Scientist: The target is a TIGR00725 family protein from Pseudomonadota: MRTPVAVIGTRTPTPAQEQAAEQTGLLLARHGLTVLCGGRAGVMEAVCRGVAHGGGLSIGLLPDTEPEAANPYVTVPLATGIGVARNALIARAAHSLIAIGGGYGTLSEIAFALQFGRPVFLLEGAPAVDGATRCANPDEALEQVAHTVLRLPVSAAT

The starting minibinder is: MITEEEVEKLSDEEYAALMRKYFGPDVSDEESAERVEEASRFYGGSVAMRAVFLNIAKRENNK

In silico complex, binder last:
Amino acid sequence: MRTPVAVIGTRTPTPAQEQAAEQTGLLLARHGLTVLCGGRAGVMEAVCRGVAHGGGLSIGLLPDTEPEAANPYVTVPLATGIGVARNALIARAAHSLIAIGGGYGTLSEIAFALQFGRPVFLLEGAPAVDGATRCANPDEALEQVAHTVLRLPVSAAT
Amino acid sequence: MITEEEVEKLSDEEYAALMRKYFGPDVSDEESAERVEEASRFYGGSVAMRAVFLNIAKRENNK
């Protein structure tokens, strides 16, 4: 059984945010980690594209009633029909979360994650929240995920 | 640094034994086995991820 790593973030990424999302998806896939996201546009699409390039598996937990609303790179589209409330389900289902840019939707997912005791790692302008850890790049975010999985002390960004 | 090429040659038992070694004396055999088993639920045995775990554990043991 593979508990997923969630990747969340802006629907309107800059080129740097898009590249970070794609690289994050590629890294997680290449390391055998299952990716969970909202299944729609922006960071969600870019991370799923990276996962596809890495030969991995992405789950899109959609706010929509129909799975066809998923971006074209999602491996497993799951329609929920519950709209924005879906954000809490992503935070609950994940072992840890990586956030890339983002506004209110991303902030809400970060807040749910922290309330649920899930580690949150911030990339590329994701909103700062006490309790979340900022990382310099996707490789650093992967290392932080690995530290958490091994139940080792979380190290400061190196 | 432990490379993916080195990790690829390890059996599951050899990998678990290296992780036990690198967790060090303050982690019991039982706790080591629990961490290895629990971590395995995340990554499906990927050579790349095992290399990450081994290098982290080795680095922390050397502190």
């Amino acid at each position: 059984m593979r508990t997923p790593v969630a990747v969340i973030g802006t629907r309107t990424p800059t080129p740097a945010q898009e590249q970070a999302a794609e690289q994050t998806g590629l890294l997680l896939a290449r390391h055998g980690l299952t990716v969970l996201c909202g299944g729609r546009a922006g960071v969600m699409e870019a991370v799923c594209r990276g996962v596809a390039h890495g030969g991995g598996l992405s789950i899109g937990l959609l706010p929509d009633t129909e799975p066809e609303a998923a971006n074209p790179y999602v491996t497993v589209p799951l329609a929920t029909g519950i709209g924005v409330a879906r954000n809490a389900l992503i935070a609950r289902a994940a072992h840890s979360l990586i956030a890339i840019g983002g506004g209110y939707g991303t902030l809400s997912e970060i807040a749910f994650a922290l309330q649920f005791g899930r580690p949150v790692f911030l990339l590329e302008g994701a909103p700062a929240v006490d309790g979340a850890t900022r990382c310099a790049n996707p490789d650093e975010a992967l290392e932080q995920v690995a530290h958490t999985v091994l139940r080792l002390p979380v190290s400061a960004a190196t | 640094m432990i490379t993916e090429e080195e990790v690829e040659k390890l059996s599951d038992e050899e990998y678990a034994a290296l992780m036990r070694k690198y967790f060090g004396p303050d982690v019991s055999d039982e706790e080591s086995a629990e961490r290895v088993e629990e971590a395995s639920r995340f990554y499906g045995g990927s050579v790349a991820m095992r290399a990450v775990f081994l290098n982290i554990a080795k680095r922390e043991n050397n502190k």

The structures here are predicted rather than measured, and so is every verdict on whether a change strengthens, weakens or maintains binding.

What do Y43D and S46H do to the binder? Tyr43 grazes target Arg2 and His31 through Leu33, while Ser46 rests on target His31 and hydrogen-bonds to its backbone.

Colleague: Computed binding goes down sharply, and no reliable pose remains. Aspartate may be too polar beside target Leu33, or histidine too bulky for the binder's loop.

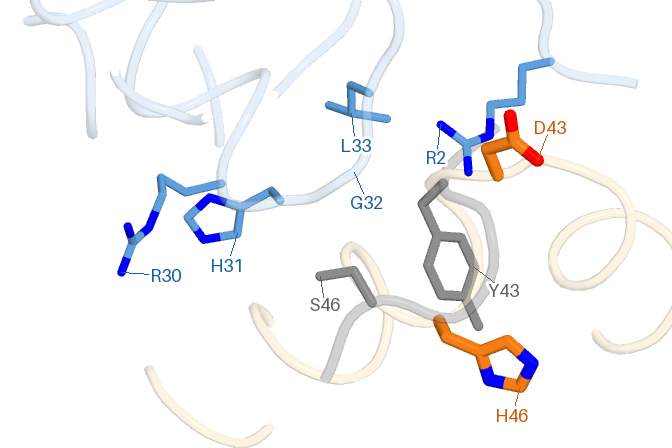
Y43D and S46H overlaid on the parent's pose near target His31 and Gly32, with old side chains gray, new ones orange and target residues blue. Throughout, dashed lines are the polar contacts of just the one model drawn; the text counts only contacts that most of the models share.

Scientist: What about R35Y, R41F, M49A and F53Y? Arg35 is near target Arg151, and Arg41 skims target Met1 and Arg2. Met49 contacts target His31, Leu33, Leu142 and Ala146, and Phe53 covers target Ala146, Val149 and Leu150.

Colleague: That variant is predicted to bind far worse, with no dependable placement. Shortening Met49 and adding a hydroxyl at 53 could both spoil hydrophobic packing.

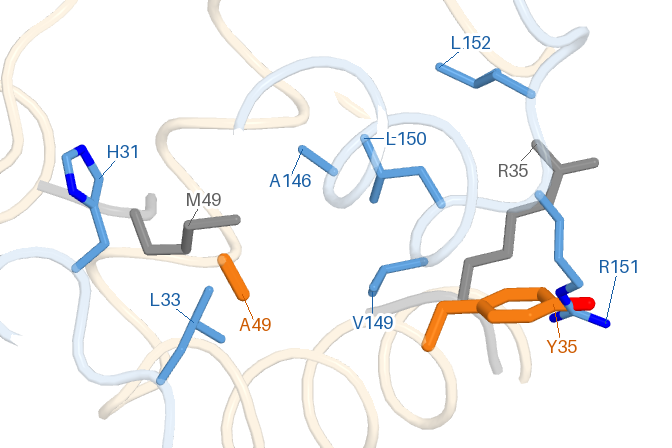
R35Y and M49A on the parent's pose, with target Leu33, Ala146 and Arg151.

Scientist: And A39G, M49S, I56L and R59H? Besides Met49's packing, Ala39 brushes target Val149 and Leu150, Ile56 meets target Ala146, His147 and Leu150, and Arg59 forms a salt bridge with target Glu143.

Colleague: These are expected to hurt badly, and the pose becomes uncertain. Serine cannot fill methionine's space, histidine is usually uncharged, and glycine loosens helices, so several causes are plausible.

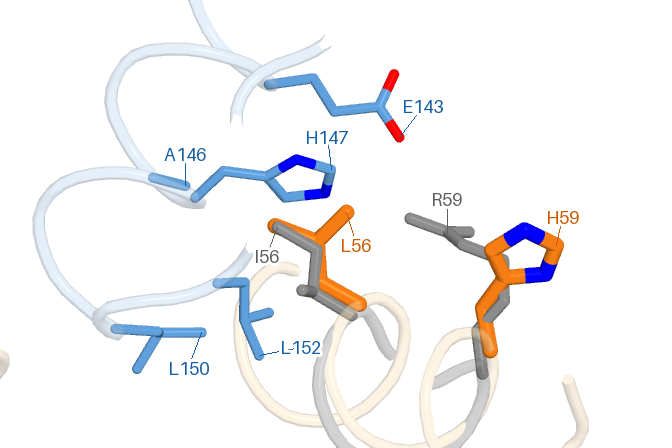
I56L and R59H beside target Glu143, His147 and Leu150.

Scientist: How do A48E and F53L fare? Ala48 leans on target His31, and Phe53 on target Ala146, Val149 and Leu150.

Colleague: Computed binding is about unchanged, so the parent stays. Both new residues keep those partners, suggesting that position 53 needs hydrophobic bulk but no aromatic ring.

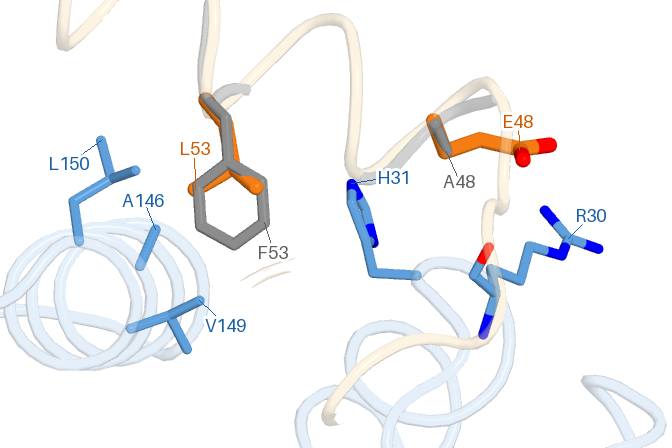
F53L and A48E with target His31, Ala146, Val149 and Leu150.

Scientist: Suppose F53L comes with E34R, F42K and S46V. Glu34 grazes target Arg151, Phe42 sits against target Thr3, His95 and Val149, and Ser46 bonds to target His31.

Colleague: We expect a much weaker binder, without a credible pose. Leu53 was just tolerated, so suspicion falls on the added positive charges near target arginines, or the loss of Phe42's ring or Ser46's hydroxyl.

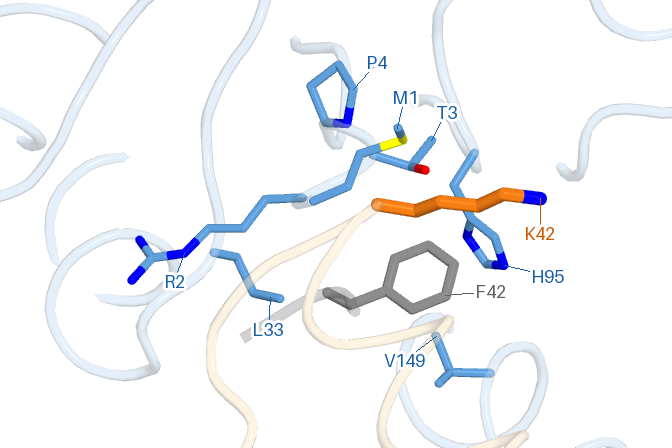
F42K on the parent's pose, near target Arg2, Thr3, His95 and Val149.

Scientist: What of E31D and G44D? The binder's Glu31 forms a salt bridge with target Arg151, and Gly44 just reaches target Arg2.

Colleague: The variant is predicted to bind about as well, and is not kept. The shorter Asp31 loses the bridge and Asp44 makes little contact, so that bridge may be dispensable.

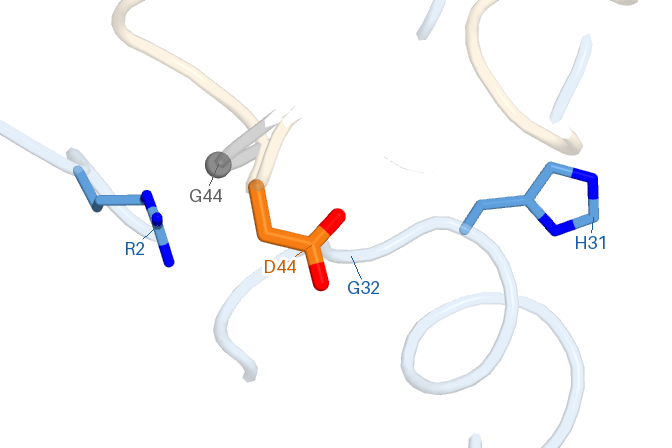
G44D near target Arg2, His31 and Gly32.

Scientist: Take R35D, A48N and M49D. Arg35 neighbors the like-charged target Arg151, Ala48 touches target His31, and Met49 reaches in toward target Leu33 and Ala146.

Colleague: Computed binding goes down steeply, leaving no trustworthy pose. Burying aspartate in Met49's hydrophobic site probably outweighs any charge relief at 35.

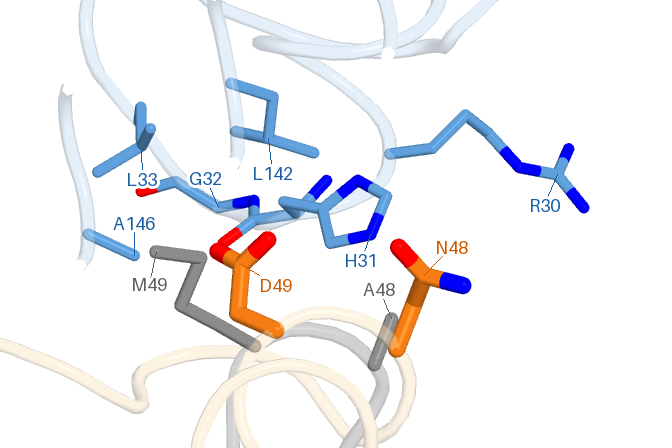
M49D and A48N on the parent's pose, by target His31, Leu33 and Leu142.

Scientist: And E34A with F42L? Glu34 hardly contacts target Arg151, whereas Phe42 lies on target Thr3, His95 and Val149.

Colleague: The pair is expected to hurt greatly, and no convincing complex emerges. In this parent, leucine may be unable to reproduce the ring's packing, though E34A could contribute.

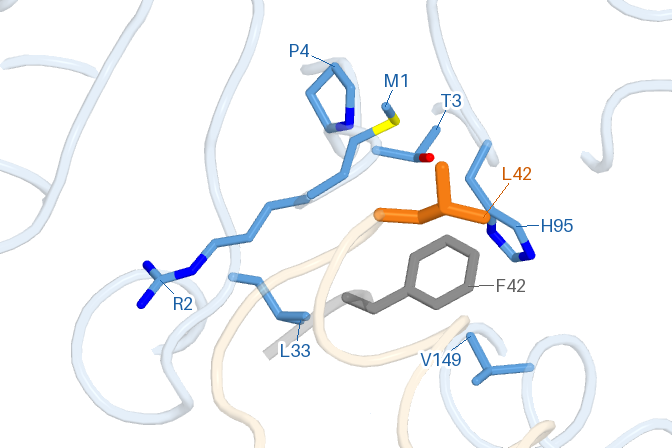
F42L on the parent's pose, with target Thr3, His95 and Val149.

Scientist: What happens with F23L and F53A? Phe23 skims target Leu150, and Phe53 spans target Ala146, Val149 and Leu150.

Colleague: This variant is predicted to bind worse. Ala53 retains only target Leu150, and the binder's Met19 and Met49 lose contacts too. Alanine seems too small where leucine sufficed.

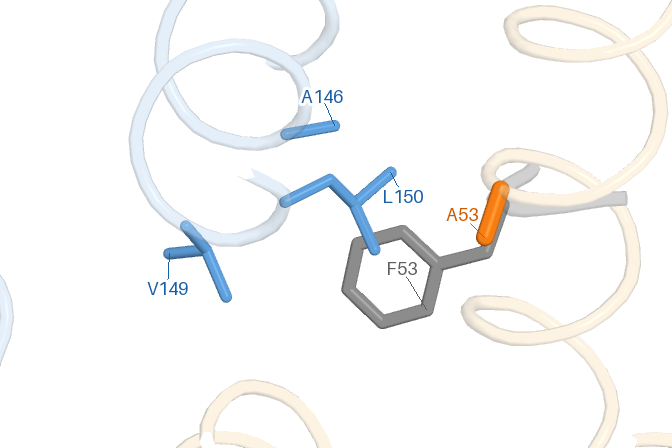
F53A facing target Ala146, Val149 and Leu150.

Scientist: How about M49Q and I56K? Both old residues touch target Ala146, with Met49 also on target Leu33 and Ile56 on target Leu150.

Colleague: A far weaker binder is expected, with no settled pose. Both replacements are long but have polar tips, which likely suit this greasy surface poorly.

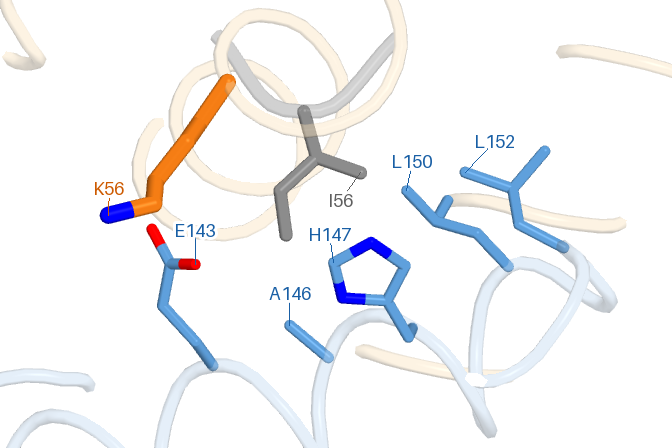
I56K on the parent's pose, near target Ala146, His147 and Leu150.

Scientist: Consider R41Y, F42T, I56K and R59H. Arg41 brushes target Met1 and Arg2, Phe42 contacts target His95, Ile56 meets target Leu150, and Arg59 pairs with target Glu143.

Colleague: Computed binding goes down heavily, and the placement is unreliable. Two hydrophobic side chains and a salt-bridging arginine disappear together, and any of those losses might be responsible.

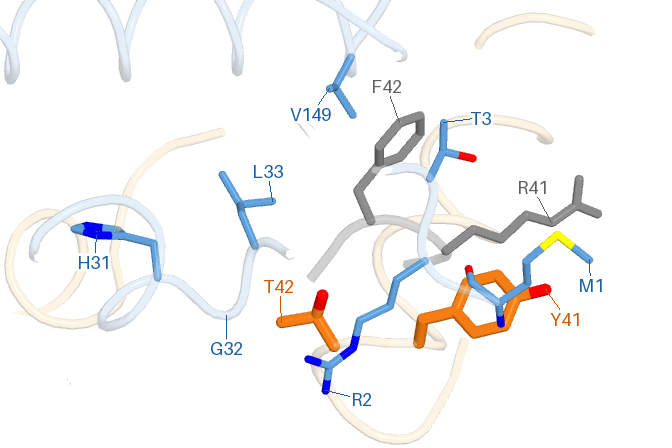
F42T and R41Y on the parent's pose, beside target Met1, Arg2 and Thr3.

Scientist: What about F53L with I56V? Phe53 and Ile56 share target Ala146 and Leu150, and touch target Val149 and His147 respectively.

Colleague: They are expected to help, and this variant becomes the parent. Leu53 keeps target Ala146 and Leu150, while Val56 keeps only target His147. The binder's Ser46 now bonds to the backbone of target Arg30, and its Glu60 reaches target Leu152. Smaller hydrophobic residues may let the helix settle differently, though neither substitution is tested alone.

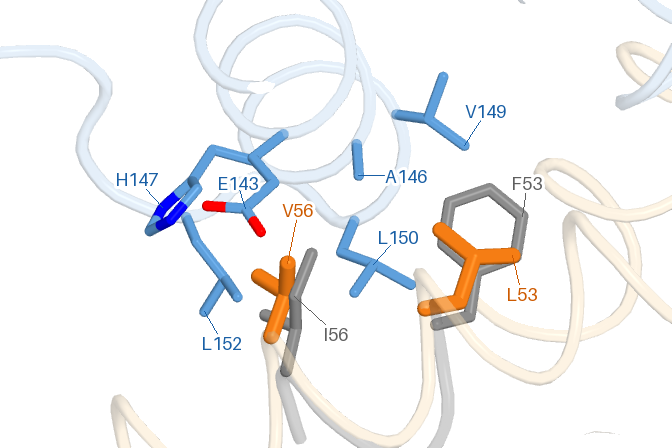
I56V and F53L along target Ala146, His147 and Leu150.

Scientist: From that parent, what do F23L, R35K, R41N and R59I do? Phe23 now rests on target Leu150, and Arg35 bonds to that residue's backbone. Arg41 contacts target Met1 and Arg2, and Arg59 bridges to target Glu143.

Colleague: The variant is predicted to bind much worse. Leu23 still meets target Leu150, but Lys35 loses the hydrogen bond, and Asn41 and Ile59 have no stable partners. Losing the arginines' polar contacts is the likely cost.

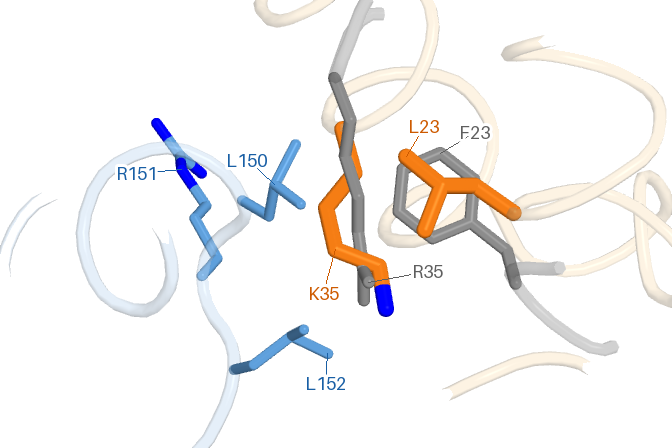
R35K and F23L with target Leu150, Arg151 and Leu152.

Scientist: And E4D, E31D, A57Q and R59I? Glu4 has no regular partner, Ala57 grazes target Leu150 and Leu152, and Glu31 and Arg59 bridge to target Arg151 and Glu143 respectively.

Colleague: Computed binding goes down a long way, with no clear pose. E31D was tolerated earlier, which points toward the lost Arg59 bridge or crowding by Gln57.

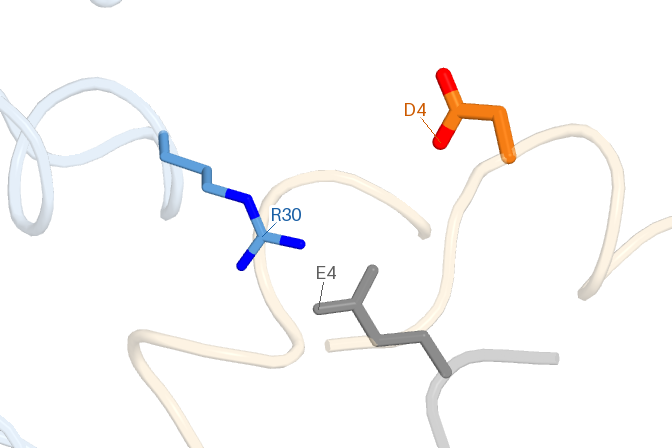
E4D on the parent's pose, shown with target Arg30.

Scientist: How do F23L, S46N and A48E fare? Phe23 lies on target Leu150, Ser46 bonds to target Arg30's backbone, and both Ser46 and Ala48 touch target His31.

Colleague: We expect a stronger binder, and all three carry forward. Asn46 keeps the hydrogen bond and adds target Gly32, Glu48 stays on target His31, and Leu23 only brushes target Leu152. Asparagine's longer reach and an acid near target Arg30 may contribute, but their effects cannot be separated.

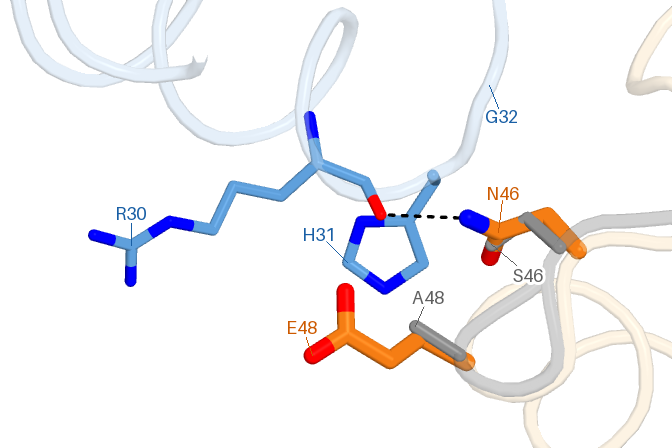
S46N and A48E beside target Arg30, His31 and Gly32.

Scientist: What of E34W, R35K and E38D? Glu34 skims target Arg151, Arg35 lies against it while bonding to target Leu150's backbone, and Glu38 forms a salt bridge with target Arg151.

Colleague: These are expected to hurt. Trp34 and Asp38 find no lasting contact, and Lys35 only rests on target Arg151. Charge is preserved at 35 and 38, so reach and hydrogen-bond geometry probably matter.

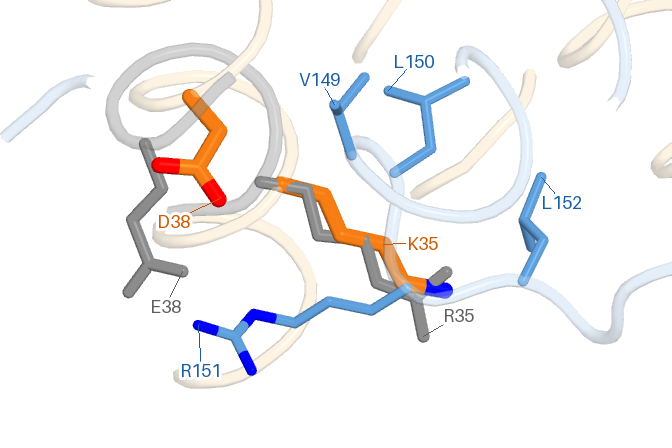
R35K and E38D near target Leu150 and Arg151.

Scientist: Take S32A and F42D. The binder's Ser32 has no steady partner, and Phe42 covers target Thr3, His95 and Val149.

Colleague: Computed binding goes down. Asp42 touches only target Met1, and the binder's Glu31 loses its salt bridge. The ring's packing seems to go uncompensated.

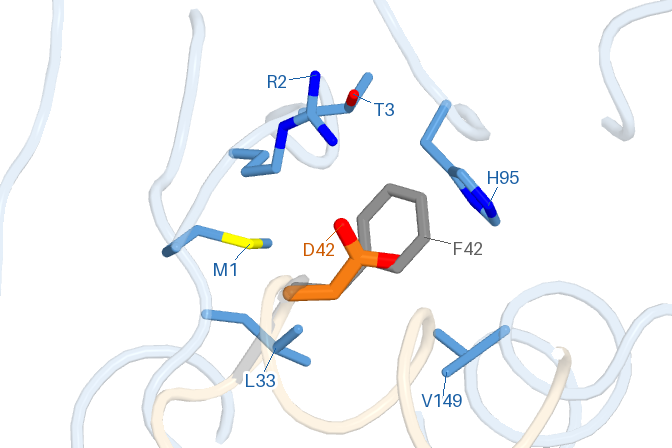
F42D among target Met1, Thr3, His95 and Val149.

Scientist: And F42D with S40N? Ser40 makes no consistent target contact, and Phe42 has those same three partners.

Colleague: This is also predicted to bind worse. Asp42 and Tyr43 hydrogen-bond to target Met1's backbone, but the Glu31 bridge goes and Met49 leaves target Ala146. The new bonds apparently do not repay the losses.

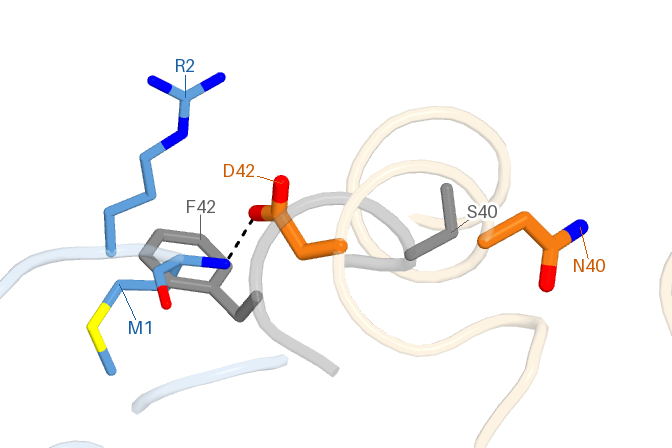
F42D and S40N near target Met1 and Arg2, with the parent overlaid on the variant's pose.

Scientist: What about F42D with K9A, G24S and D26V? Lys9, Gly24 and Asp26 have no regular target partners, while Phe42 again meets target Thr3, His95 and Val149.

Colleague: Computed binding goes up, making this the parent. Asp42 bonds to target Met1's backbone and contacts target Arg2. Tyr43 gains target Leu33 and Val149, perhaps replacing the lost ring's packing, although the Glu31 bridge is gone. Ala9 and Ser24 stay clear of the target, and Val26 only grazes target Leu152. Since F42D accompanied two declines, its companions may matter, but their contacts do not explain how.

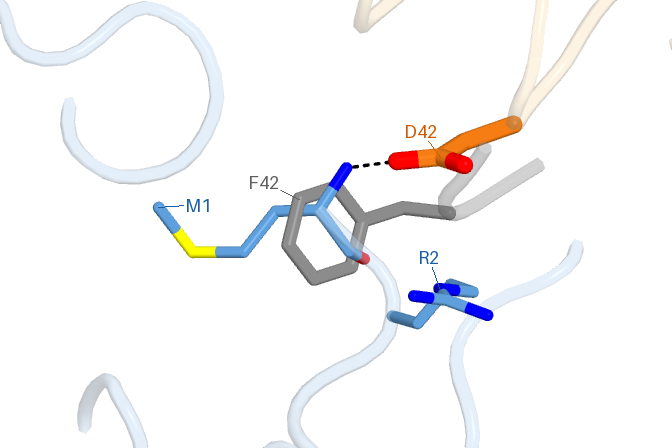
F42D beside target Met1 and Arg2, with the parent overlaid on the variant's pose.

Scientist: Which design comes out best overall?

Colleague: That one, which has a confident modelled interface and is predicted to bind far better than the start. It carries K9A, F23L, G24S, D26V, F42D, S46N, A48E, F53L and I56V, giving: MITEEEVEALSDEEYAALMRKYLSPVVSDEESAERVEEASRDYGGNVEMRAVLLNVAKRENNK

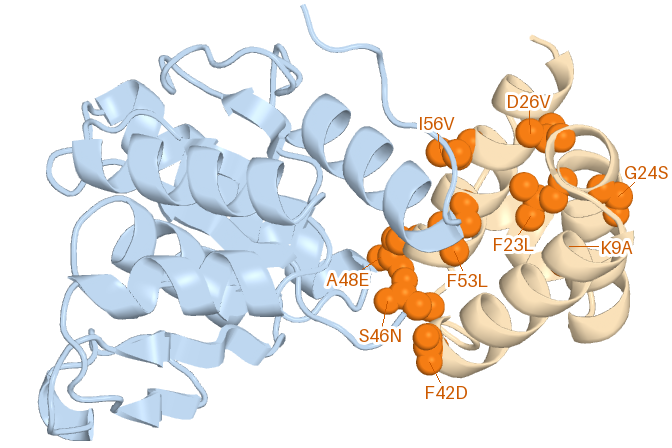
The final complex, with the target pale blue, the binder pale orange and side chains that differ from the start as orange spheres.

Scientist: So what does this target want from a binder?

Colleague: The predictions favor hydrophobic side chains along target Leu33, Ala146, Val149 and Leu150: methionine at binder position 49, leucine at 53 and valine at 56, supported by Tyr43 and Met19.

Around that core, they favor long charged residues. The binder's Arg59 pairs with target Glu143, Glu38 with target Arg151, and Glu48, in the final model, with target Arg30. Its Arg35 and Asn46 hydrogen-bond to the target's backbone, and its Glu60 to target His147. Position 42 is better left as phenylalanine unless the surrounding design accommodates aspartate.

They argue against small or polar residues at 49, alanine at 53, lysine at 56, shortening 35 or 38, and replacing Arg59. Because substitutions always come in groups, these preferences remain inferences.